# Changing a nanobody against a Varibaculum toxin, one residue at a time

The starting design was a 124-residue nanobody modeled against a RelE/ParE family toxin from a type II toxin-antitoxin system of Varibaculum. Nobody measured binding here: every structure and outcome is a computed prediction.

Target sequence, possibly one domain of the protein: MGSYLIKYSDEALQDLKNIFEYIAIQLREPVIAAAQVNRIRECIRSLEQFPARNKVVAWEPWHSLEMRQIPVDNFIAFYTIDNDTSAVNVVRVFYGKRDVQSYVRQSS

Starting nanobody: QVQLVESGGGLVQAGGSLRLSCAASGRTLSDYDVGWFRQAPGKEREFVAAIDWIGGSTYYADSVKGRFTISRDNAKNTVYLQMNSLKPEDTAVYYCAASDRVGYNYDAEEYDYWGQGTQVTVSS

Predicted complex (target, then binder):
Amino acid sequence: MGSYLIKYSDEALQDLKNIFEYIAIQLREPVIAAAQVNRIRECIRSLEQFPARNKVVAWEPWHSLEMRQIPVDNFIAFYTIDNDTSAVNVVRVFYGKRDVQSYVRQSS
Amino acid sequence: QVQLVESGGGLVQAGGSLRLSCAASGRTLSDYDVGWFRQAPGKEREFVAAIDWIGGSTYYADSVKGRFTISRDNAKNTVYLQMNSLKPEDTAVYYCAASDRVGYNYDAEEYDYWGQGTQVTVSS
């Protein structure tokens, strides 16, 4: 089986920076912040193999965009698969208790 | 998946300066920690400097602080090591390395991608 290239959108990278800064600066836990970001990225790196193992989300507008999700601790990474280029495009990383569906629908 | 190529090495007299470059292809370096390591013949590889992606902080080995400066140019997908006040003990092969992990950047085992190295020779 071929391996997939992991690509991060600018928004996903900013999401990771925001997560890091909240834990490191606001909670004053820089070691925990690094560990959290590292676990998220390690889980995302696992998508190099078999990225279709997670179902497309059931709700619009991301169902039609074939958005998939993978949970990591209290966070969820959202991604799409581009089989033509063998790439996994990481789109966002959100805190899991956030109402992601409502948030996405309110954004324009 | 990221490929790294070092350049800028050479022969220089003690007290001189060199600028090393680490150019990346295949991926952008903007989401990687980048480190420089060096290895002299018969010695273990040692940490020189690093720049993290998430906070933009720089780190230096005590032996090079105040003399070396690491910097990043994301537009050119390149990391630089400016080496001033060079000494004969700086003679080594210099390696660029990259990691997508955040944390202590002085540990070579945390880096998964390595260049082939560039020779720096400082004559007395």

Numbering runs sequentially along each chain, without an antibody scheme. All three binding loops touched the toxin, mostly on its helices. In CDR1, R27 lay against toxin L5, and D31 met toxin L13 and R41. In CDR2, W53 and I54 covered a largely hydrophobic patch. In CDR3, D100 paired with toxin R45, while V102 reached toxin A34 and N38. Each mutant was made from the best design so far, called the template.

1. I54->E put an acid in place of the CDR2 isoleucine that rested on toxin K17, F20 and V37. Honestly, the prediction looked like a big step backward. The mutant had no reliable pose, probably because burying a charge against F20 and V37 is costly.

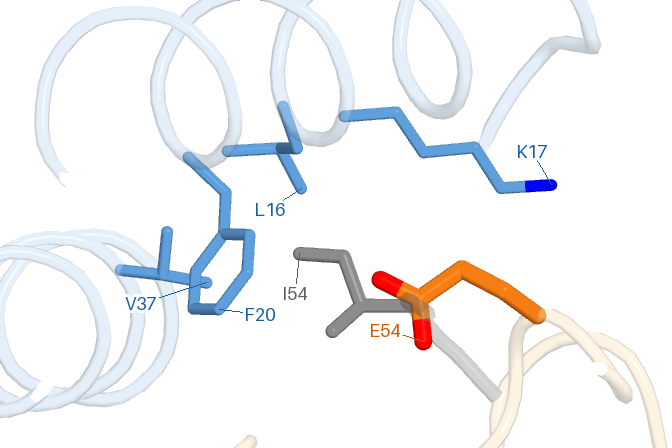
I54->E laid onto the earlier pose, with the old side chain in gray, the new one in orange, and toxin L16, K17, F20 and V37 in blue. Dashes in these pictures mark polar contacts in a single prediction; the text goes by what most predictions agree on, which may be fewer bonds.

2. S30->I enlarged a CDR1 serine that only grazed toxin L13. The predicted effect on binding: strongly unfavorable. No convincing complex emerged, so the reason is uncertain, though a side chain branched so near the backbone may have fitted the loop poorly.

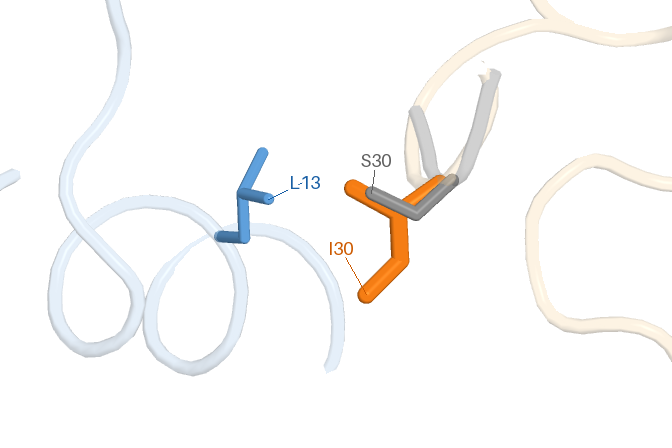
S30->I laid onto the earlier pose, beside toxin L13.

3. W53->Y shrank the CDR2 aromatic that spanned toxin L13, L16, K17 and R41. The modeling suggested much looser binding than the template's. The nanobody could not be placed with confidence, perhaps because tyrosine's single ring covered too little of the patch.

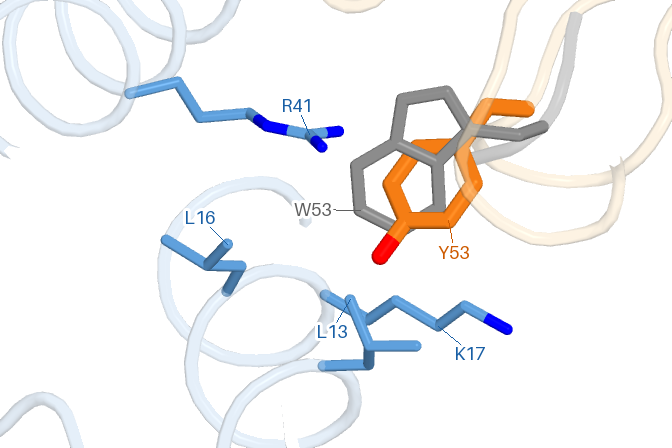
W53->Y laid onto the earlier pose, with toxin L13, L16, K17 and R41.

4. N105->Y added a ring at a CDR3 position with no lasting toxin contact. This mutant looked like a major setback in the prediction. It had no dependable pose, which the contacts don't explain; the asparagine may have helped shape the loop.

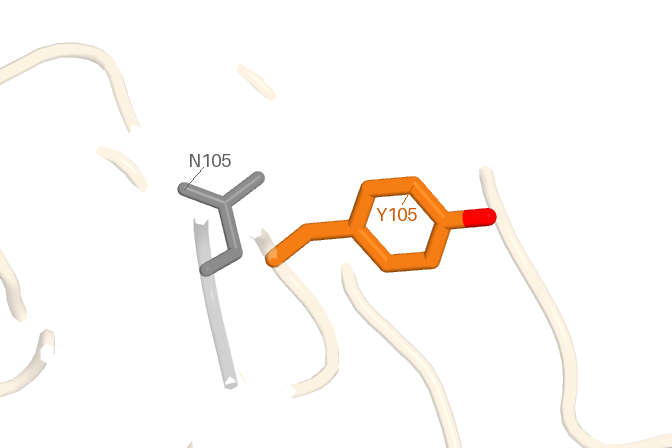
N105->Y, with no toxin residue close enough to draw.

5. E110->K reversed the charge of another CDR3 residue that made no consistent contact. The computed verdict: favorable, and this became the template. The lysine did not engage the toxin either, so direct contacts cannot account for the gain. Overall charge or loop conformation might have contributed.

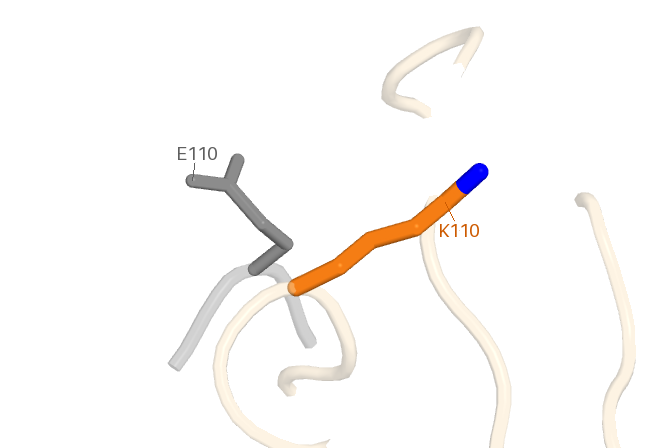
E110->K, with no toxin residue near enough to show.

6. I54->S put a small polar side chain where isoleucine had met toxin K17, F20 and V37. The model pointed to far weaker binding than the template's. There was no trustworthy pose, and since serine is neutral, losing hydrophobic bulk seemed sufficient to do the damage.

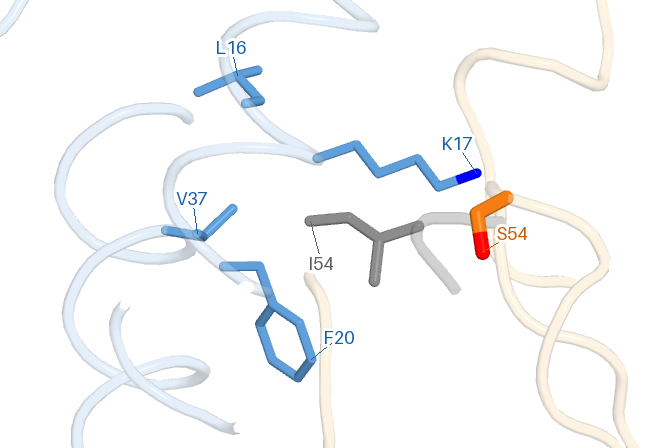
I54->S with toxin L16, K17, F20 and V37.

7. R27->I replaced the CDR1 arginine lying against toxin L5. In the prediction, this looked like a step backward. Isoleucine made no lasting contact, and the nanobody's D31 lost its packing and salt bridge with toxin R41. Toxin V37 also traded contact with the nanobody's I54 for W53. Arginine's reach may have helped seat the whole interface.

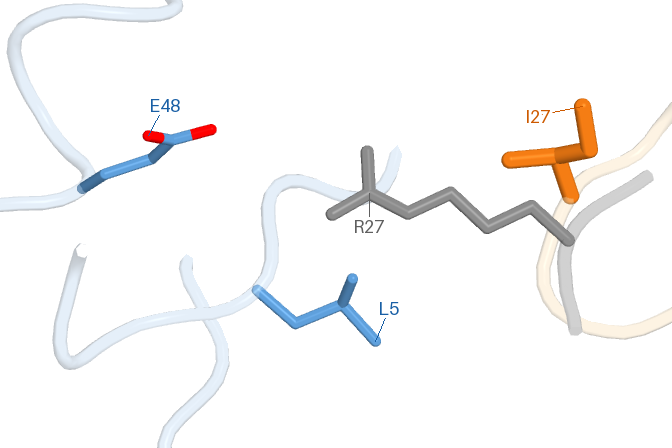
R27->I with toxin L5 and E48.

8. D31->Y changed the CDR1 aspartate that touched toxin L13 and formed a salt bridge with R41. The predicted result: unfavorable. Tyrosine kept the packing on both and the backbone hydrogen bond to R41, and added contact with toxin Y8 and a hydrogen bond to the backbone of toxin I6. Those additions apparently did not repay the lost salt bridge.

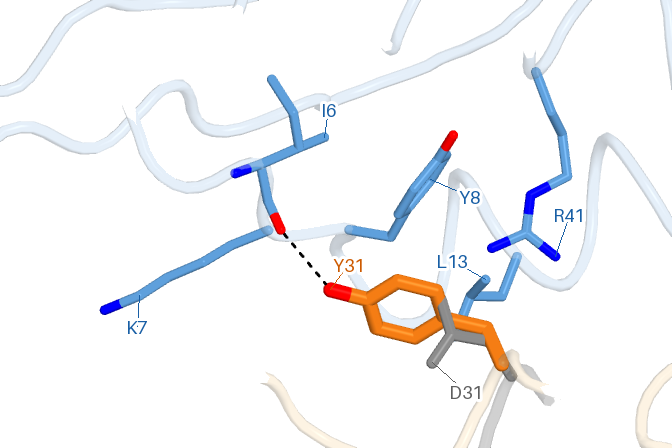
D31->Y with toxin I6, K7, Y8, L13 and R41.

9. D100->E lengthened the CDR3 acid paired with toxin R45. The modeled complex suggested essentially unchanged binding, and the template kept aspartate. Glutamate preserved the salt bridge and also leaned on toxin R41, so charge seemed to matter more than length.

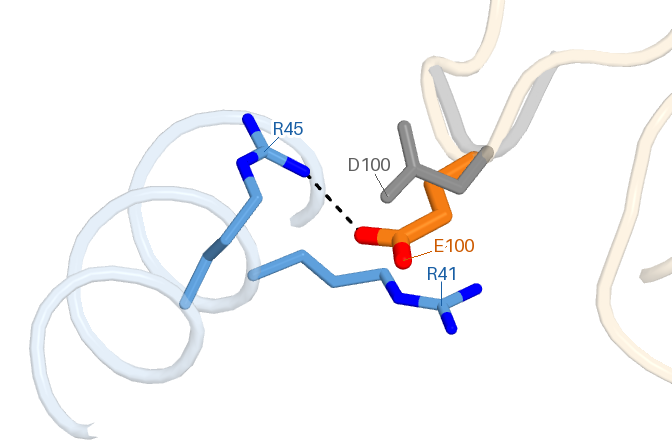
D100->E with toxin R41 and R45.

10. I54->T swapped the isoleucine on toxin K17, F20 and V37 for a similarly branched residue. Honestly, the mutant looked far worse in the prediction. It found no reliable pose. Threonine is shorter and carries a hydroxyl, so branching alone probably could not satisfy this greasy surface.

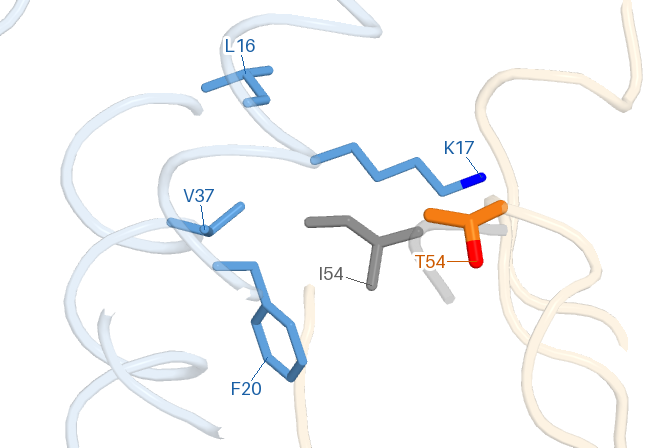
I54->T laid onto the earlier pose, with toxin L16, K17, F20 and V37.

11. S30->E put an acid in place of a serine that had no stable toxin contact in the template. The predicted effect: favorable, so it joined E110->K in the template. Glutamate lay against toxin L13, and the nanobody's V102 gained contact with toxin V37. The added packing may have outweighed repulsion from nearby toxin D10, with a flexible chain fitting where isoleucine had not.

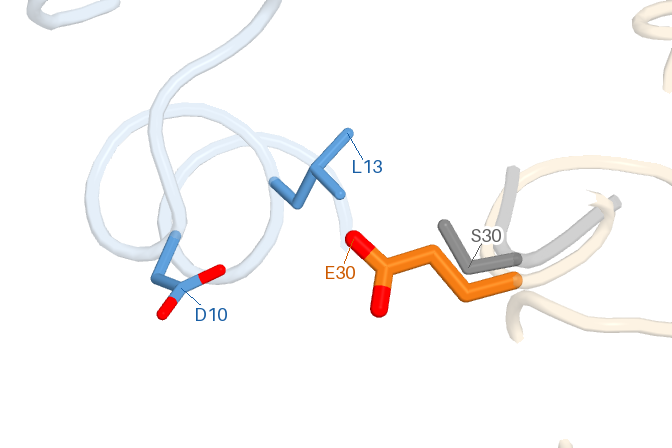
S30->E with toxin D10 and L13.

12. W53->Q exchanged the tryptophan, now resting on toxin L13, L16 and K17, for a polar amide. The modeling indicated much weaker binding than the template's. No clear pose emerged, likely because glutamine offered the leucines no broad nonpolar face.

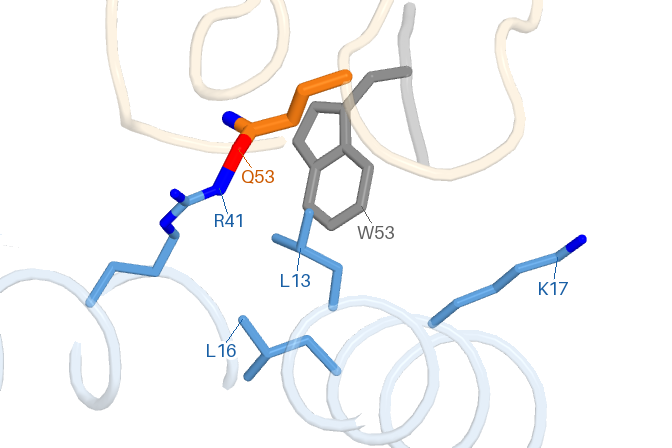
W53->Q with toxin L13, L16, K17 and R41.

13. D31->K reversed the charge of the aspartate on toxin L13 and R41. The prediction looked like a large step backward. Lysine reached toxin Y8 and the I6 backbone, and the backbone hydrogen bond to R41 survived, but the salt bridge and the original packing were gone. Placing a positive charge near arginine may explain why this cost more than tyrosine had.

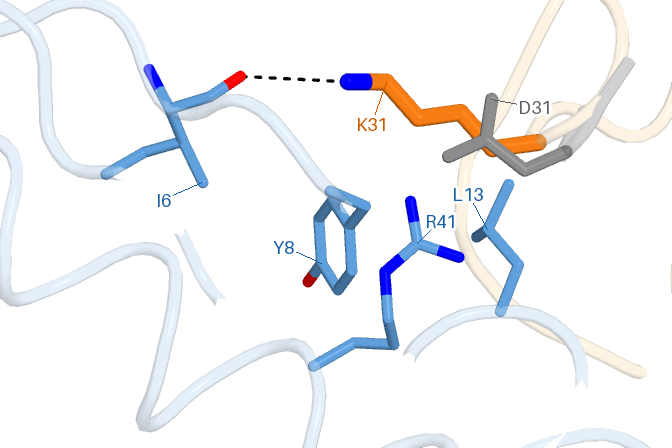
D31->K with toxin I6, Y8, L13 and R41.

14. D100->L made the partner of toxin R45 nonpolar. The computed effect on binding: unfavorable. Leucine only brushed toxin R41, and the nanobody's V102 lost touch with toxin V37. Together with the tolerated glutamate, this suggested that the salt bridge was this position's main contribution.

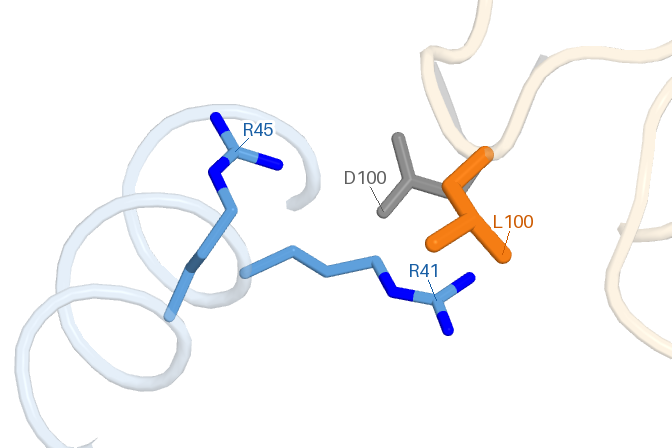
D100->L with toxin R41 and R45.

15. V102->N replaced the CDR3 valine that sat on toxin A34 and V37 and made a backbone hydrogen bond to N38. The model suggested a far looser complex than the template's. The pose was uncertain, plausibly because an amide gains little in return for shedding water against alanine and valine.

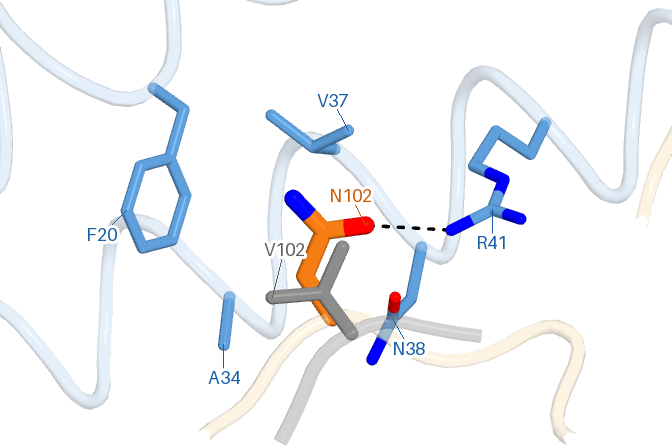
V102->N with toxin F20, A34, V37, N38 and R41.

16. W53->D put a short acid where tryptophan covered toxin L13, L16 and K17. As predicted by the model, this was a severe setback, with no credible pose. Any attraction to K17 apparently could not replace the large ring system, which tyrosine and glutamine had also lacked.

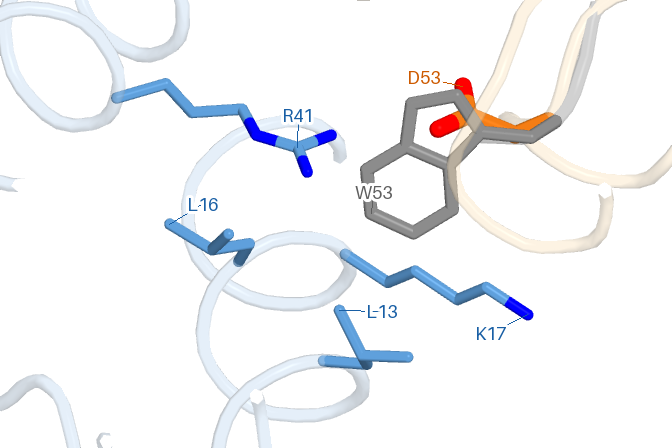
W53->D laid onto the earlier pose, with toxin L13, L16, K17 and R41.

17. V102->L added a carbon to the hydrophobic side chain on toxin A34 and V37. The predicted verdict: favorable, and the change was kept. Leucine held both contacts and the backbone hydrogen bond to toxin N38 while also reaching toxin F20. It probably filled out the patch it shared with the nanobody's I54.

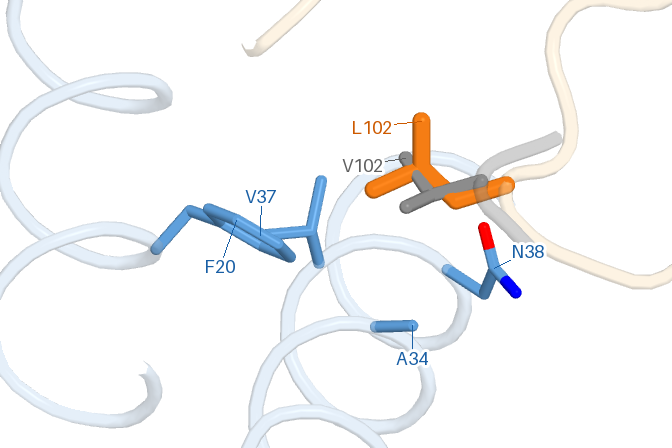
V102->L with toxin F20, A34, V37 and N38.

The best design was S30->E/V102->L/E110->K. It was predicted to be far better than the start, although confidence in its modeled interface was only moderate.

Final nanobody: QVQLVESGGGLVQAGGSLRLSCAASGRTLEDYDVGWFRQAPGKEREFVAAIDWIGGSTYYADSVKGRFTISRDNAKNTVYLQMNSLKPEDTAVYYCAASDRLGYNYDAEKYDYWGQGTQVTVSS

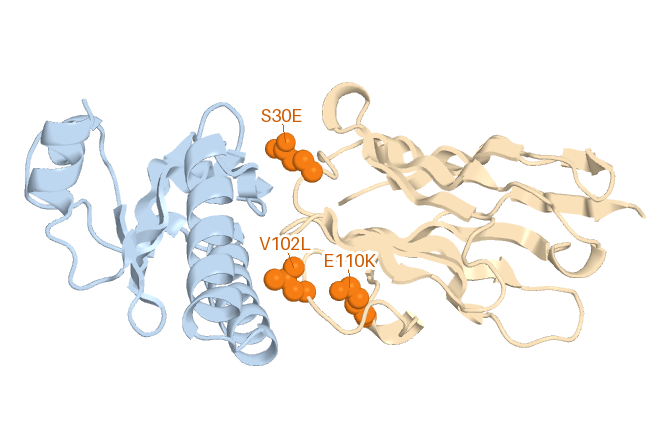
The whole final complex, with the toxin in pale blue, the nanobody in pale orange and the side chains of S30->E/V102->L/E110->K as orange spheres.

So what did this toxin want from a binder? The predictions favored generous hydrophobic cover of toxin L13, L16, F20, A34 and V37, supplied by the nanobody's broad W53 ring, bulky I54 and longer L102. They also favored two acids facing arginines: nanobody D31 for toxin R41, and aspartate or glutamate at 100 for toxin R45. Elsewhere on the nanobody they preferred the long side chains of R27 and E30, along with N105 and K110 for reasons the contacts left unexplained. They argued against smaller or more polar residues at 53 and 54, a polar one at 102, isoleucine at 27 or 30, tyrosine at 105, and giving up either salt bridge, even in exchange for new contacts.